Student: The target is a PRC-barrel domain-containing protein from Methanobacterium: MKVSDFIGMKVIDSEAREVGKVEDLAVTIKECLVEQIFIATGSTLSKKYFAVKEEDIAAIGDYVQLKFNGEALENKIKVDKLDDLAPKESRFKNLEGKVVLAKEGVEIGKIQDMAIDPEGCLIHNVIISMGGTFNRKQFLISSDDIAEIGDYMILKLSKEQIEQMAVD

The starting binder is a nanobody: QLQLQESGPGLVKPSETLSLTCTVSGGSINGRSIWWSWIRQPPGKGLEWIGNIFYGDRTSYNPSLKNRVTISVDTSKNQFSLKLSSVTAADTAVYYCAREDLLRKGSYSRGQGTLVTVSS

The predicted pose of the binder on its target:
């Protein structure tokens, strides 16, 4: 499943009552982990956020079902800002668009998306976009292809290798 | 029509290597954006992703299995394979091979599955 398809999914409690929507994820790309899933709950004017982990999830299909009921949800710590739950640099919405460099230090693209197993809390691959709006290409990497992640993501792959991997 | 078929021993002894092969028919195993995956379902549990191979030789593995798993492609036979070393009873499951094109059209094909039992 792509993270872009997972964000915005409806969330229900153990009694099939609507709780909210998937807002974002905290990830550790080099460890292939989805660390936390952030749920937005409440009204547009009074939106709050809380975090869940693998142990809190009963199933993921057309919706995310949690193992606990509404009483347990009332006791969850809720925050007004995601910054109170996780650093910006760990959150998918802030990783999306991160500049990606080939091993030569040449800019080749940006993080577009991730393929994940959200029930198993795993990252399968990172999806990188290249080019402009009218000639965009994509390629896939695993964590083993990553040399470093900071302000940029630096790959172990050469520009030439990446160009051979790209798909329209 | 593309089809996937798992083959291999249904019974494996503890500490040995589980070895399965997926035969692809009705299509080529070659593809730049195609994931060739192994997944399993232990009795009474959900599906567990084992790993995938893409671009013919690049792999991504479940971190919990990474030290015991090898996925490889044999293009001459239009096959890809799974080896899982040092098996225990916990590795008893129905094993599936799968094909996915996530970049172009999120298409998904899965084999029928094969039960592998780890037992002394």
């Amino acid at each position: 499943m792509k993270v872009s398809d997972f964000i915005g999914m409806k969330v229900i409690d153990s009694e099939a009552r609507e709780v909210g929507k998937v807002e974002d994820l905290a990830v550790t790309i080099k460890e292939c982990l989805v660390e936390q899933i952030f749920i937005a709950t409440g009204s547009t004017l009074s939106k709050k956020y809380f975090a869940v982990k693998e142990e809190d999830i009963a199933a993921i299909g057309d919706y995310v079902q949690l193992k606990f009921n509404g009483e347990a949800l009332e006791n969850k710590i809720k925050v007004d800002k995601l910054d109170d739950l996780a650093p910006k640099e760990s959150r998918f919405k802030n990783l999306e668009g991160k500049v990606v460099l080939a091993k030569e230090g040449v800019e080749i693209g940006k993080i577009q998306d991730m393929a994940i197993d959200p029930e198993g809390c795993l990252i399968h691959n990172v999806i990188i976009s290249m080019g402009g709006t009218f000639n965009r290409k994509q390629f896939l990497i695993s964590s083993d292809d990553i040399a470093e992640i900071g302000d940029y993501m630096i790959l172990k792959l050469s520009k030439e290798q990446i160009e051979q991997m790209a798909v329209d | 029509q593309l089809q996937l078929q798992e083959s291999g021993p249904g019974l494996v002894k503890p500490s040995e290597t589980l070895s399965l092969t997926c035969t692809v028919s009705g299509g080529s195993i070659n593809g730049r954006s195609i994931w060739w995956s192994w997944i399993r379902q232990p009795p009474g549990k959900g599906l567990e992703w084992i790993g995938n191979i893409f671009y013919g030789d690049r792999t991504s593995y479940n971190p919990s299995l990474k030290n015991r798993v090898t996925i490889s492609v044999d293009t001459s036979k239009n096959q890809f394979s799974l080896k899982l070393s040092s098996v225990t009873a916990a590795d008893t499951a129905v094993y599936y091979c799968a094909r996915e094109d996530l970049l172009r059209k999120g298409s998904y094909s899965r084999g029928q599955g094969t039960l592998v039992t780890v037992s002394s």

Where do they meet?

Tutor: Every structure and outcome here is a computed prediction, not a measurement. Numbering runs sequentially along each chain, without an antibody scheme. The nanobody's CDR2 lies against the target strands carrying His124, Asn125 and Leu140, with CDR3 over neighbouring Ile127 and Gln138. CDR1 reaches target Gln164, while binder Arg58 and Lys66 form salt bridges with target Asp145 and Asp144.

Student: What does R32K/Y55R/S60M do?

Tutor: It scores below the start. Binder Arg32, Tyr55 and Ser60 all originally hydrogen-bond to the target's backbone. The variant cannot be placed reliably, so its contacts are unknown.

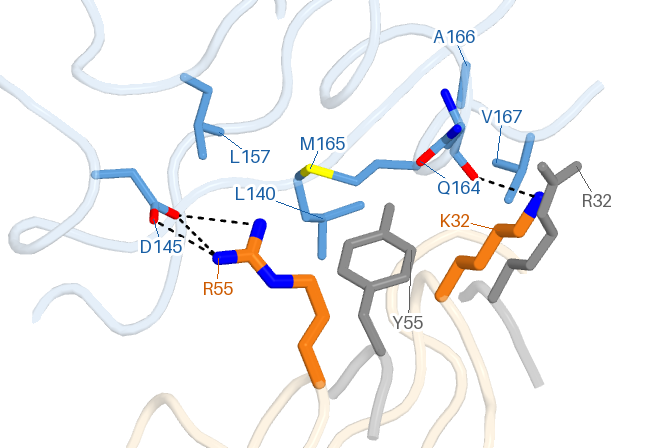
R32K/Y55R near target Leu140, Gln164 and Met165, with old side chains gray, new ones orange and target residues blue. Throughout, dashed lines are the polar contacts of just the one model drawn; only those that persist from model to model count as bonds in the text.

Student: And F54L/R58N?

Tutor: This is a poorer predicted binder too. It removes a ring that rests on target Asn125, Leu140 and Ile141, and the charge paired with target Asp145. Either loss could matter, but the new binding geometry is uncertain.

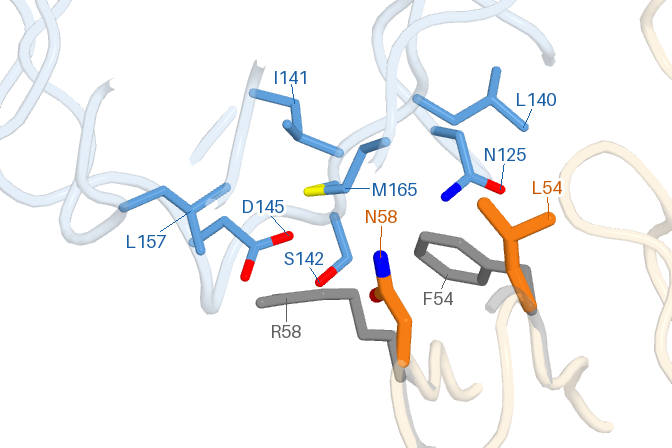
F54L/R58N laid onto the earlier pose, near target Leu140 and Asp145.

Student: How about Y55L/T59Q?

Tutor: It scores below the start, which remains the running best. Leucine lacks the hydroxyl that binder Tyr55 offers the backbone of target Leu140 and Met165. Binder Thr59 bonds to target Ser142 through its own backbone, and without a trustworthy pose, that bond's fate is unclear.

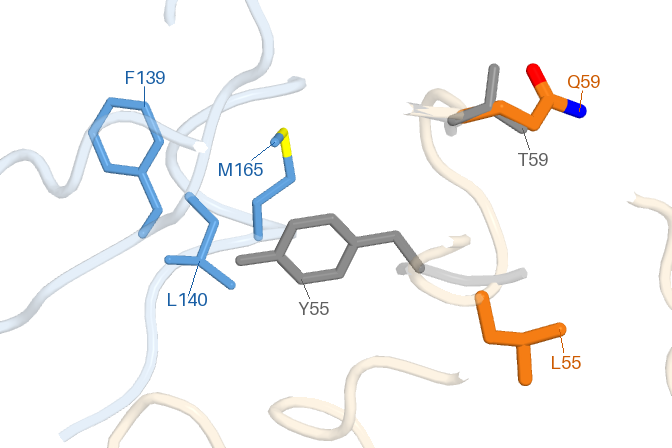
Y55L/T59Q laid onto the earlier pose, beside target Phe139, Leu140 and Met165.

Student: What happens with F54Y/L102V?

Tutor: It scores above the start and becomes the running best. Binder Tyr54 keeps a ring against target Leu140 and adds hydrogen bonds to Asn125 and the Ser142 backbone. In CDR3, position 102 leaves target Lys2 and Ala115 for the hydrophobic Ile127 and Leu140. Binder Lys105 also gains a salt bridge to target Asp5. Either mutation could be responsible.

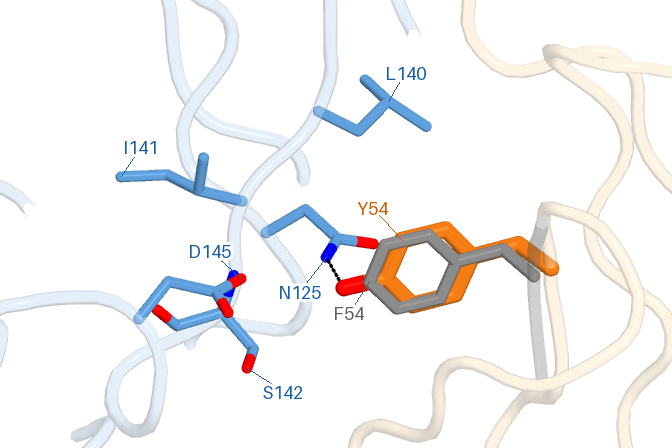
F54Y beside target Asn125, Leu140 and Ser142.

Student: From there, what about Y54G/K105S?

Tutor: It scores about the same, so the running best stays. Binder Gly54 makes no lasting contact, and Ser105 replaces the salt bridge to target Asp5 with a hydrogen bond. Neighbours may compensate: binder Trp35 shifts onto target Leu140, and binder Asn52 bonds to target Asn125.

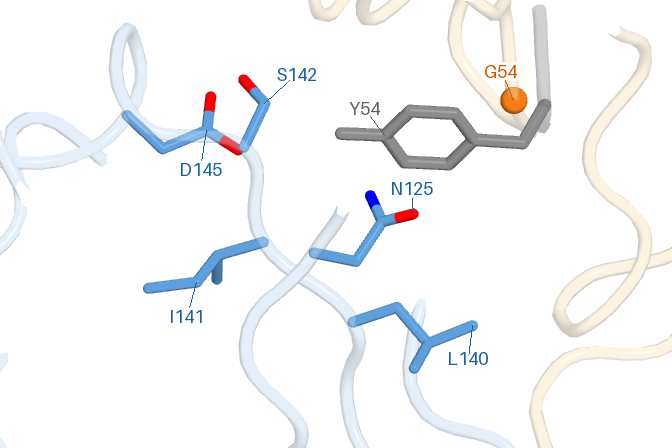
Y54G beside target Asn125, Leu140 and Ser142.

Student: How does R32L/Y55V fare?

Tutor: The variant is a poorer predicted binder. Binder Leu32 still touches target Val167 but loses arginine's hydrogen bonds to the backbone of Gln164 and Ala166. Binder Val55 keeps none of tyrosine's steady contacts. Neither new side chain can hydrogen-bond, though their separate costs are unknown.

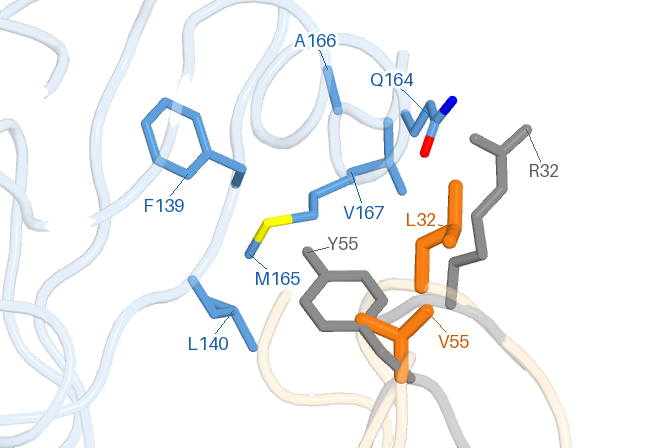
R32L/Y55V near target Leu140, Gln164, Met165 and Val167.

Student: And Y54V alone?

Tutor: That scores below the running best. Valine only grazes target Leu140 and loses the bonds to Asn125 and Ser142. Yet glycine is tolerated here alongside K105S, so lost contacts do not fully explain the drop.

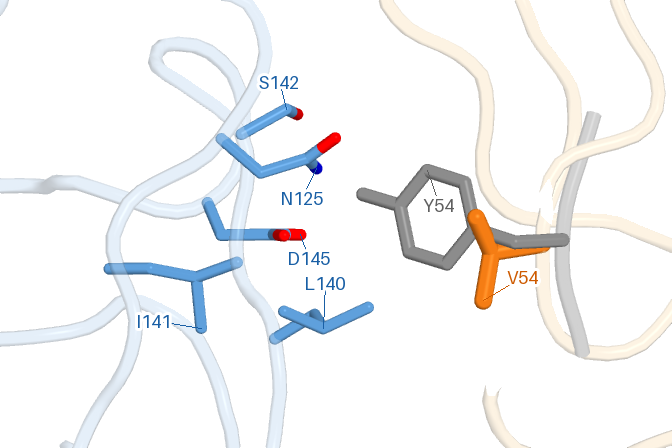
Y54V near target Asn125, Leu140 and Ser142.

Student: What does Y55S/S60N/K105S give?

Tutor: A better predicted binder, and all three mutations carry forward. Binder Ser55 gives up tyrosine's contacts with target Leu140 and Met165. Binder Asn60 rests against target His124 instead of bonding to its backbone, and binder Ser105 trades the salt bridge with target Asp5 for a hydrogen bond. These are mostly losses, so the contacts leave the improvement unexplained.

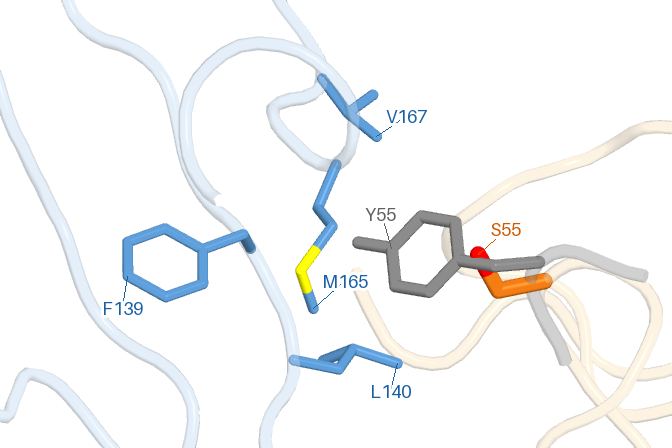
Y55S near target Phe139, Leu140 and Met165.

Student: What about W35T/V102W?

Tutor: It scores above the running best and takes its place. In CDR1, Thr35 surrenders most of tryptophan's contacts with target Ala115, His124 and Asn125. Binder Trp102 keeps valine's partners, target Ile127 and Leu140, and adds Gln138, Phe139 and Val167. A broad ring plausibly suits this largely hydrophobic patch, though the two mutations are not separated.

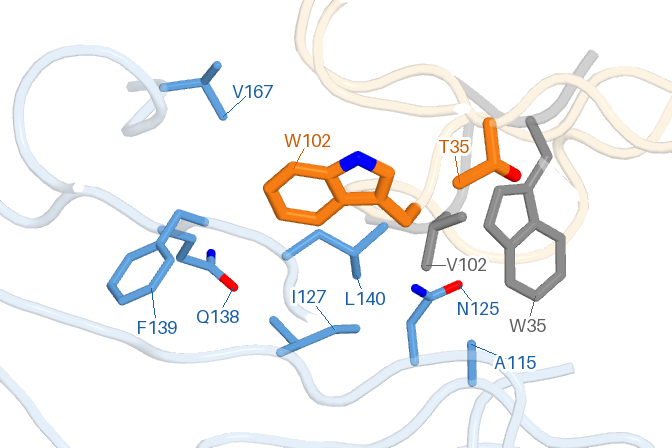
W35T/V102W with target Asn125, Ile127, Phe139 and Leu140.

Student: And T35M/N52Y/W102S?

Tutor: This is a far poorer predicted binder, with no dependable placement on the target. It removes binder Trp102's broad packing, replaces the Asn52 that bonds to target Asn125, and enlarges binder position 35. Any of these could contribute.

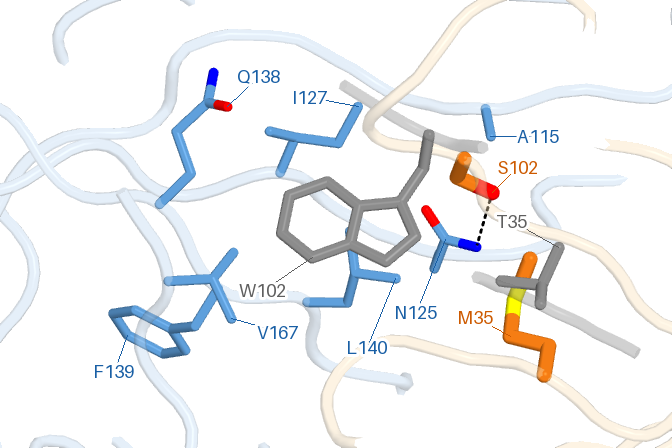
T35M/W102S with target Asn125, Ile127 and Leu140.

Student: How does R32Y do?

Tutor: It scores below the running best. Tyrosine merely brushes target Gln164, Met165 and Val167, whereas arginine bonds to the backbone of target Gln164 and Ala166. Arginine's reach and multiple hydrogen-bond donors probably suit those carbonyls.

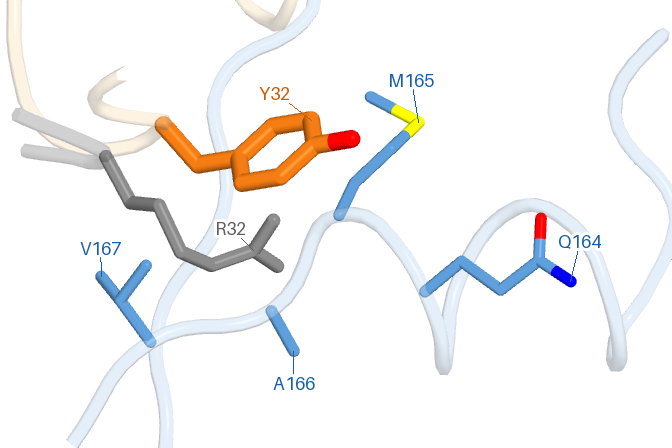
R32Y beside target Gln164, Met165, Ala166 and Val167.

Student: What comes of W102V/L103K?

Tutor: A poorer predicted binder. Binder Val102 gains a backbone bond to target Lys2 but retains only Leu140 from tryptophan's patch. Binder position 103 leaves target Gln138 and Val167 for Asp168. Reduced hydrophobic coverage by CDR3 is a plausible cause.

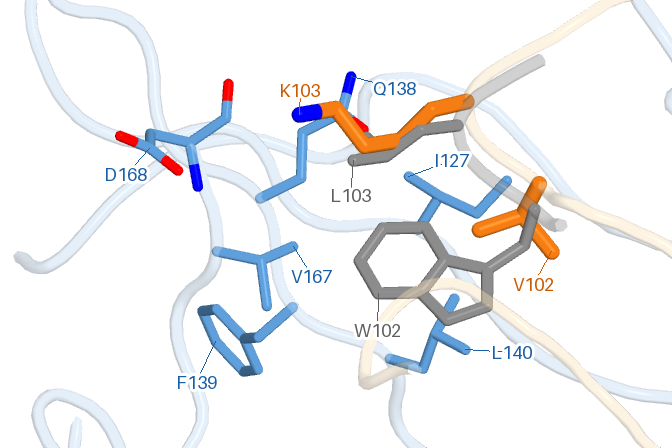
W102V/L103K near target Gln138, Leu140, Val167 and Asp168.

Student: And R32G/R58Q/W102Y?

Tutor: The combination scores below the running best. Binder Gly32 loses the bonds to the target backbone, and neutral Gln58 cannot form the salt bridge to target Asp145. Binder Tyr102 contacts target Lys2 and Ala115 instead of the hydrophobic patch. With three regions altered, no single cause stands out.

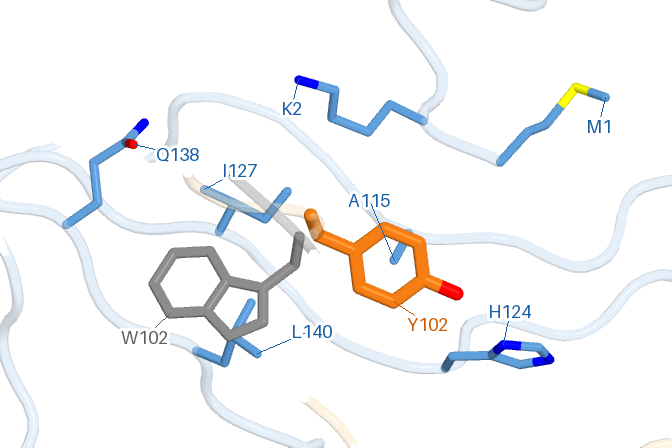
W102Y with target Lys2, Ala115, Ile127 and Leu140.

Student: What about Y54F/R58E?

Tutor: It scores far below the running best. Binder Phe54 keeps its packing but loses tyrosine's hydrogen bonds, which in the running best go to target Ser142 and Asp145. Binder Glu58 puts a negative charge beside that same aspartate, probably turning attraction into repulsion. Binder Trp102 also slips off target Ile127, Gln138 and Phe139.

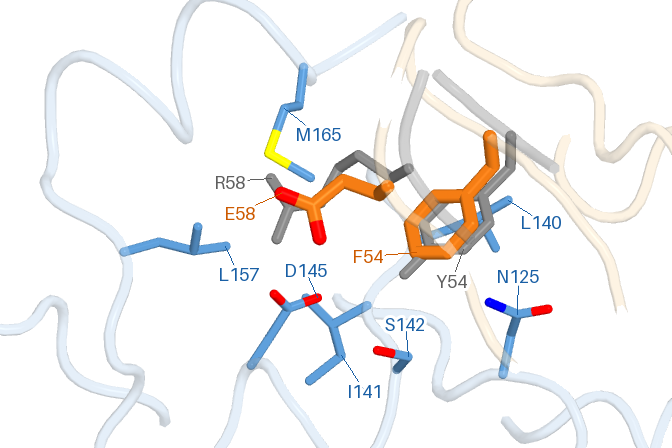
Y54F/R58E near target Leu140, Ser142 and Asp145.

Student: How does Y54I/N60T/L103F compare?

Tutor: It comes out roughly level and is not carried forward. Binder Ile54 retains only target Leu140, while binder Thr60 keeps a bond to the backbone of target His124 and adds one to Asn125. Binder Phe103 covers target Ile127, Gln138 and Phe139 as binder Trp102 leaves them. Gains and losses may cancel.

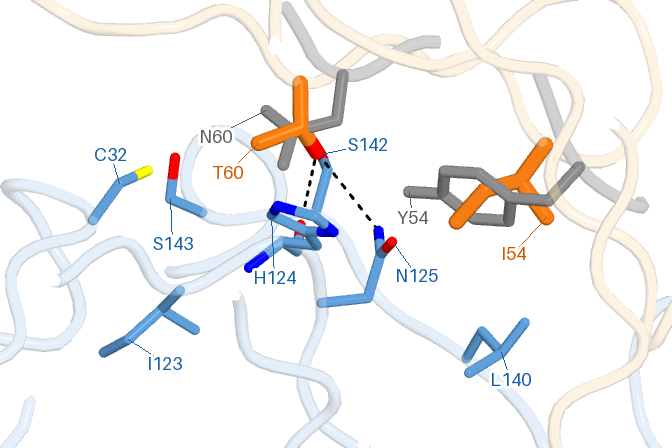
Y54I/N60T near target His124, Asn125 and Leu140.

Student: And N60S?

Tutor: This is a better predicted binder and the new running best. The restored serine keeps the bond to target His124's backbone and drops asparagine's contact with Ser142, while framework Pro63 settles against target Cys32. The smaller side chain may fit better in this context, but the contacts offer no clear explanation.

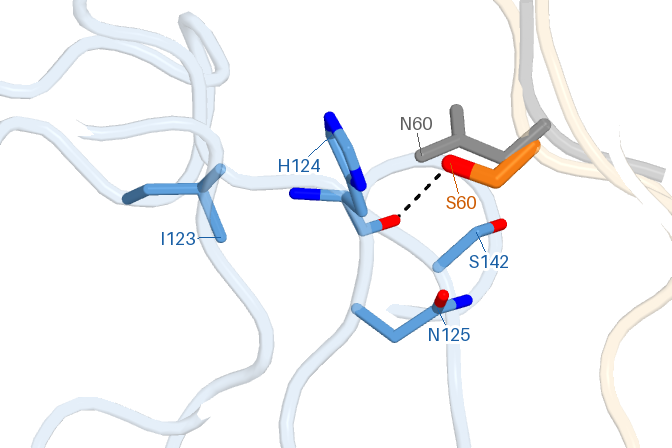
N60S beside target Ile123, His124, Asn125 and Ser142.

Student: What does R32V/N52S do?

Tutor: It scores far below the running best. Binder Val32 touches target Met165 and Val167 without arginine's hydrogen bonds, and the shorter binder Ser52 loses the bond to target Asn125. Binder Trp102 also shifts toward target Met1 and Ala115. Losing two polar anchors together may unsettle the interface.

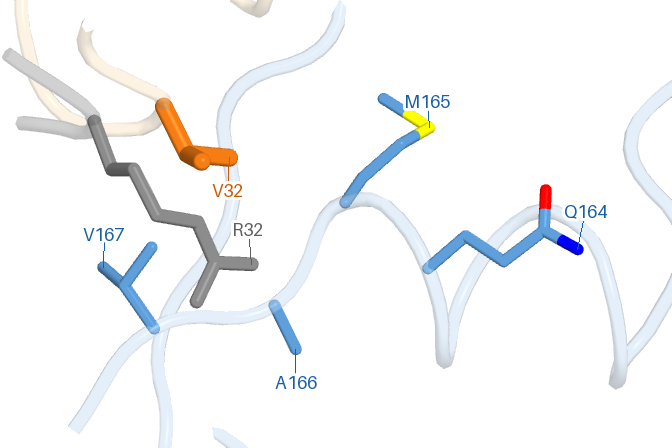
R32V beside target Gln164, Met165 and Val167.

Student: Which design is best overall?

Tutor: The one carrying W35T/F54Y/Y55S/L102W/K105S relative to the start. It is a far better predicted binder, with a confidently modelled interface: QLQLQESGPGLVKPSETLSLTCTVSGGSINGRSITWSWIRQPPGKGLEWIGNIYSGDRTSYNPSLKNRVTISVDTSKNQFSLKLSSVTAADTAVYYCAREDWLRSGSYSRGQGTLVTVSS

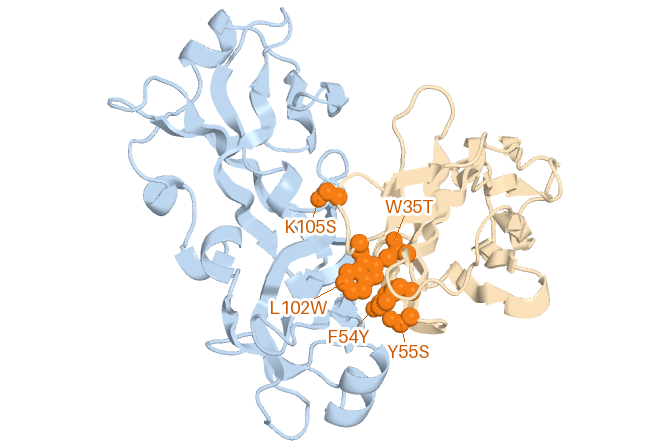
The whole final complex, with the target pale blue, the binder pale orange and side chains that differ from the start as orange spheres.

Student: So what does this target want from a binder?

Tutor: The predictions favor hydrophobic coverage surrounded by polar anchors. Binder Trp102 and Leu103, in a design with a small residue at 35, cover target Ile127, Gln138, Phe139, Leu140 and Val167. Binder Arg32 supplies hydrogen bonds to the backbone of target Gln164 and Ala166. Binder Arg58 and the unvaried Lys66 offer positive charge to target Asp145 and Asp144.

In CDR2, they also favor Asn52 facing target Asn125, a small polar Ser60 at the backbone of target His124, and Tyr54 against target Leu140, although some combinations tolerate losing that ring. Serine suffices at binder positions 55 and 105. The predictions argue against replacing binder Arg32, putting valine at 54 and, on the evidence of combined mutations, shrinking Trp102 or removing the positive charge at 58, especially by reversing it.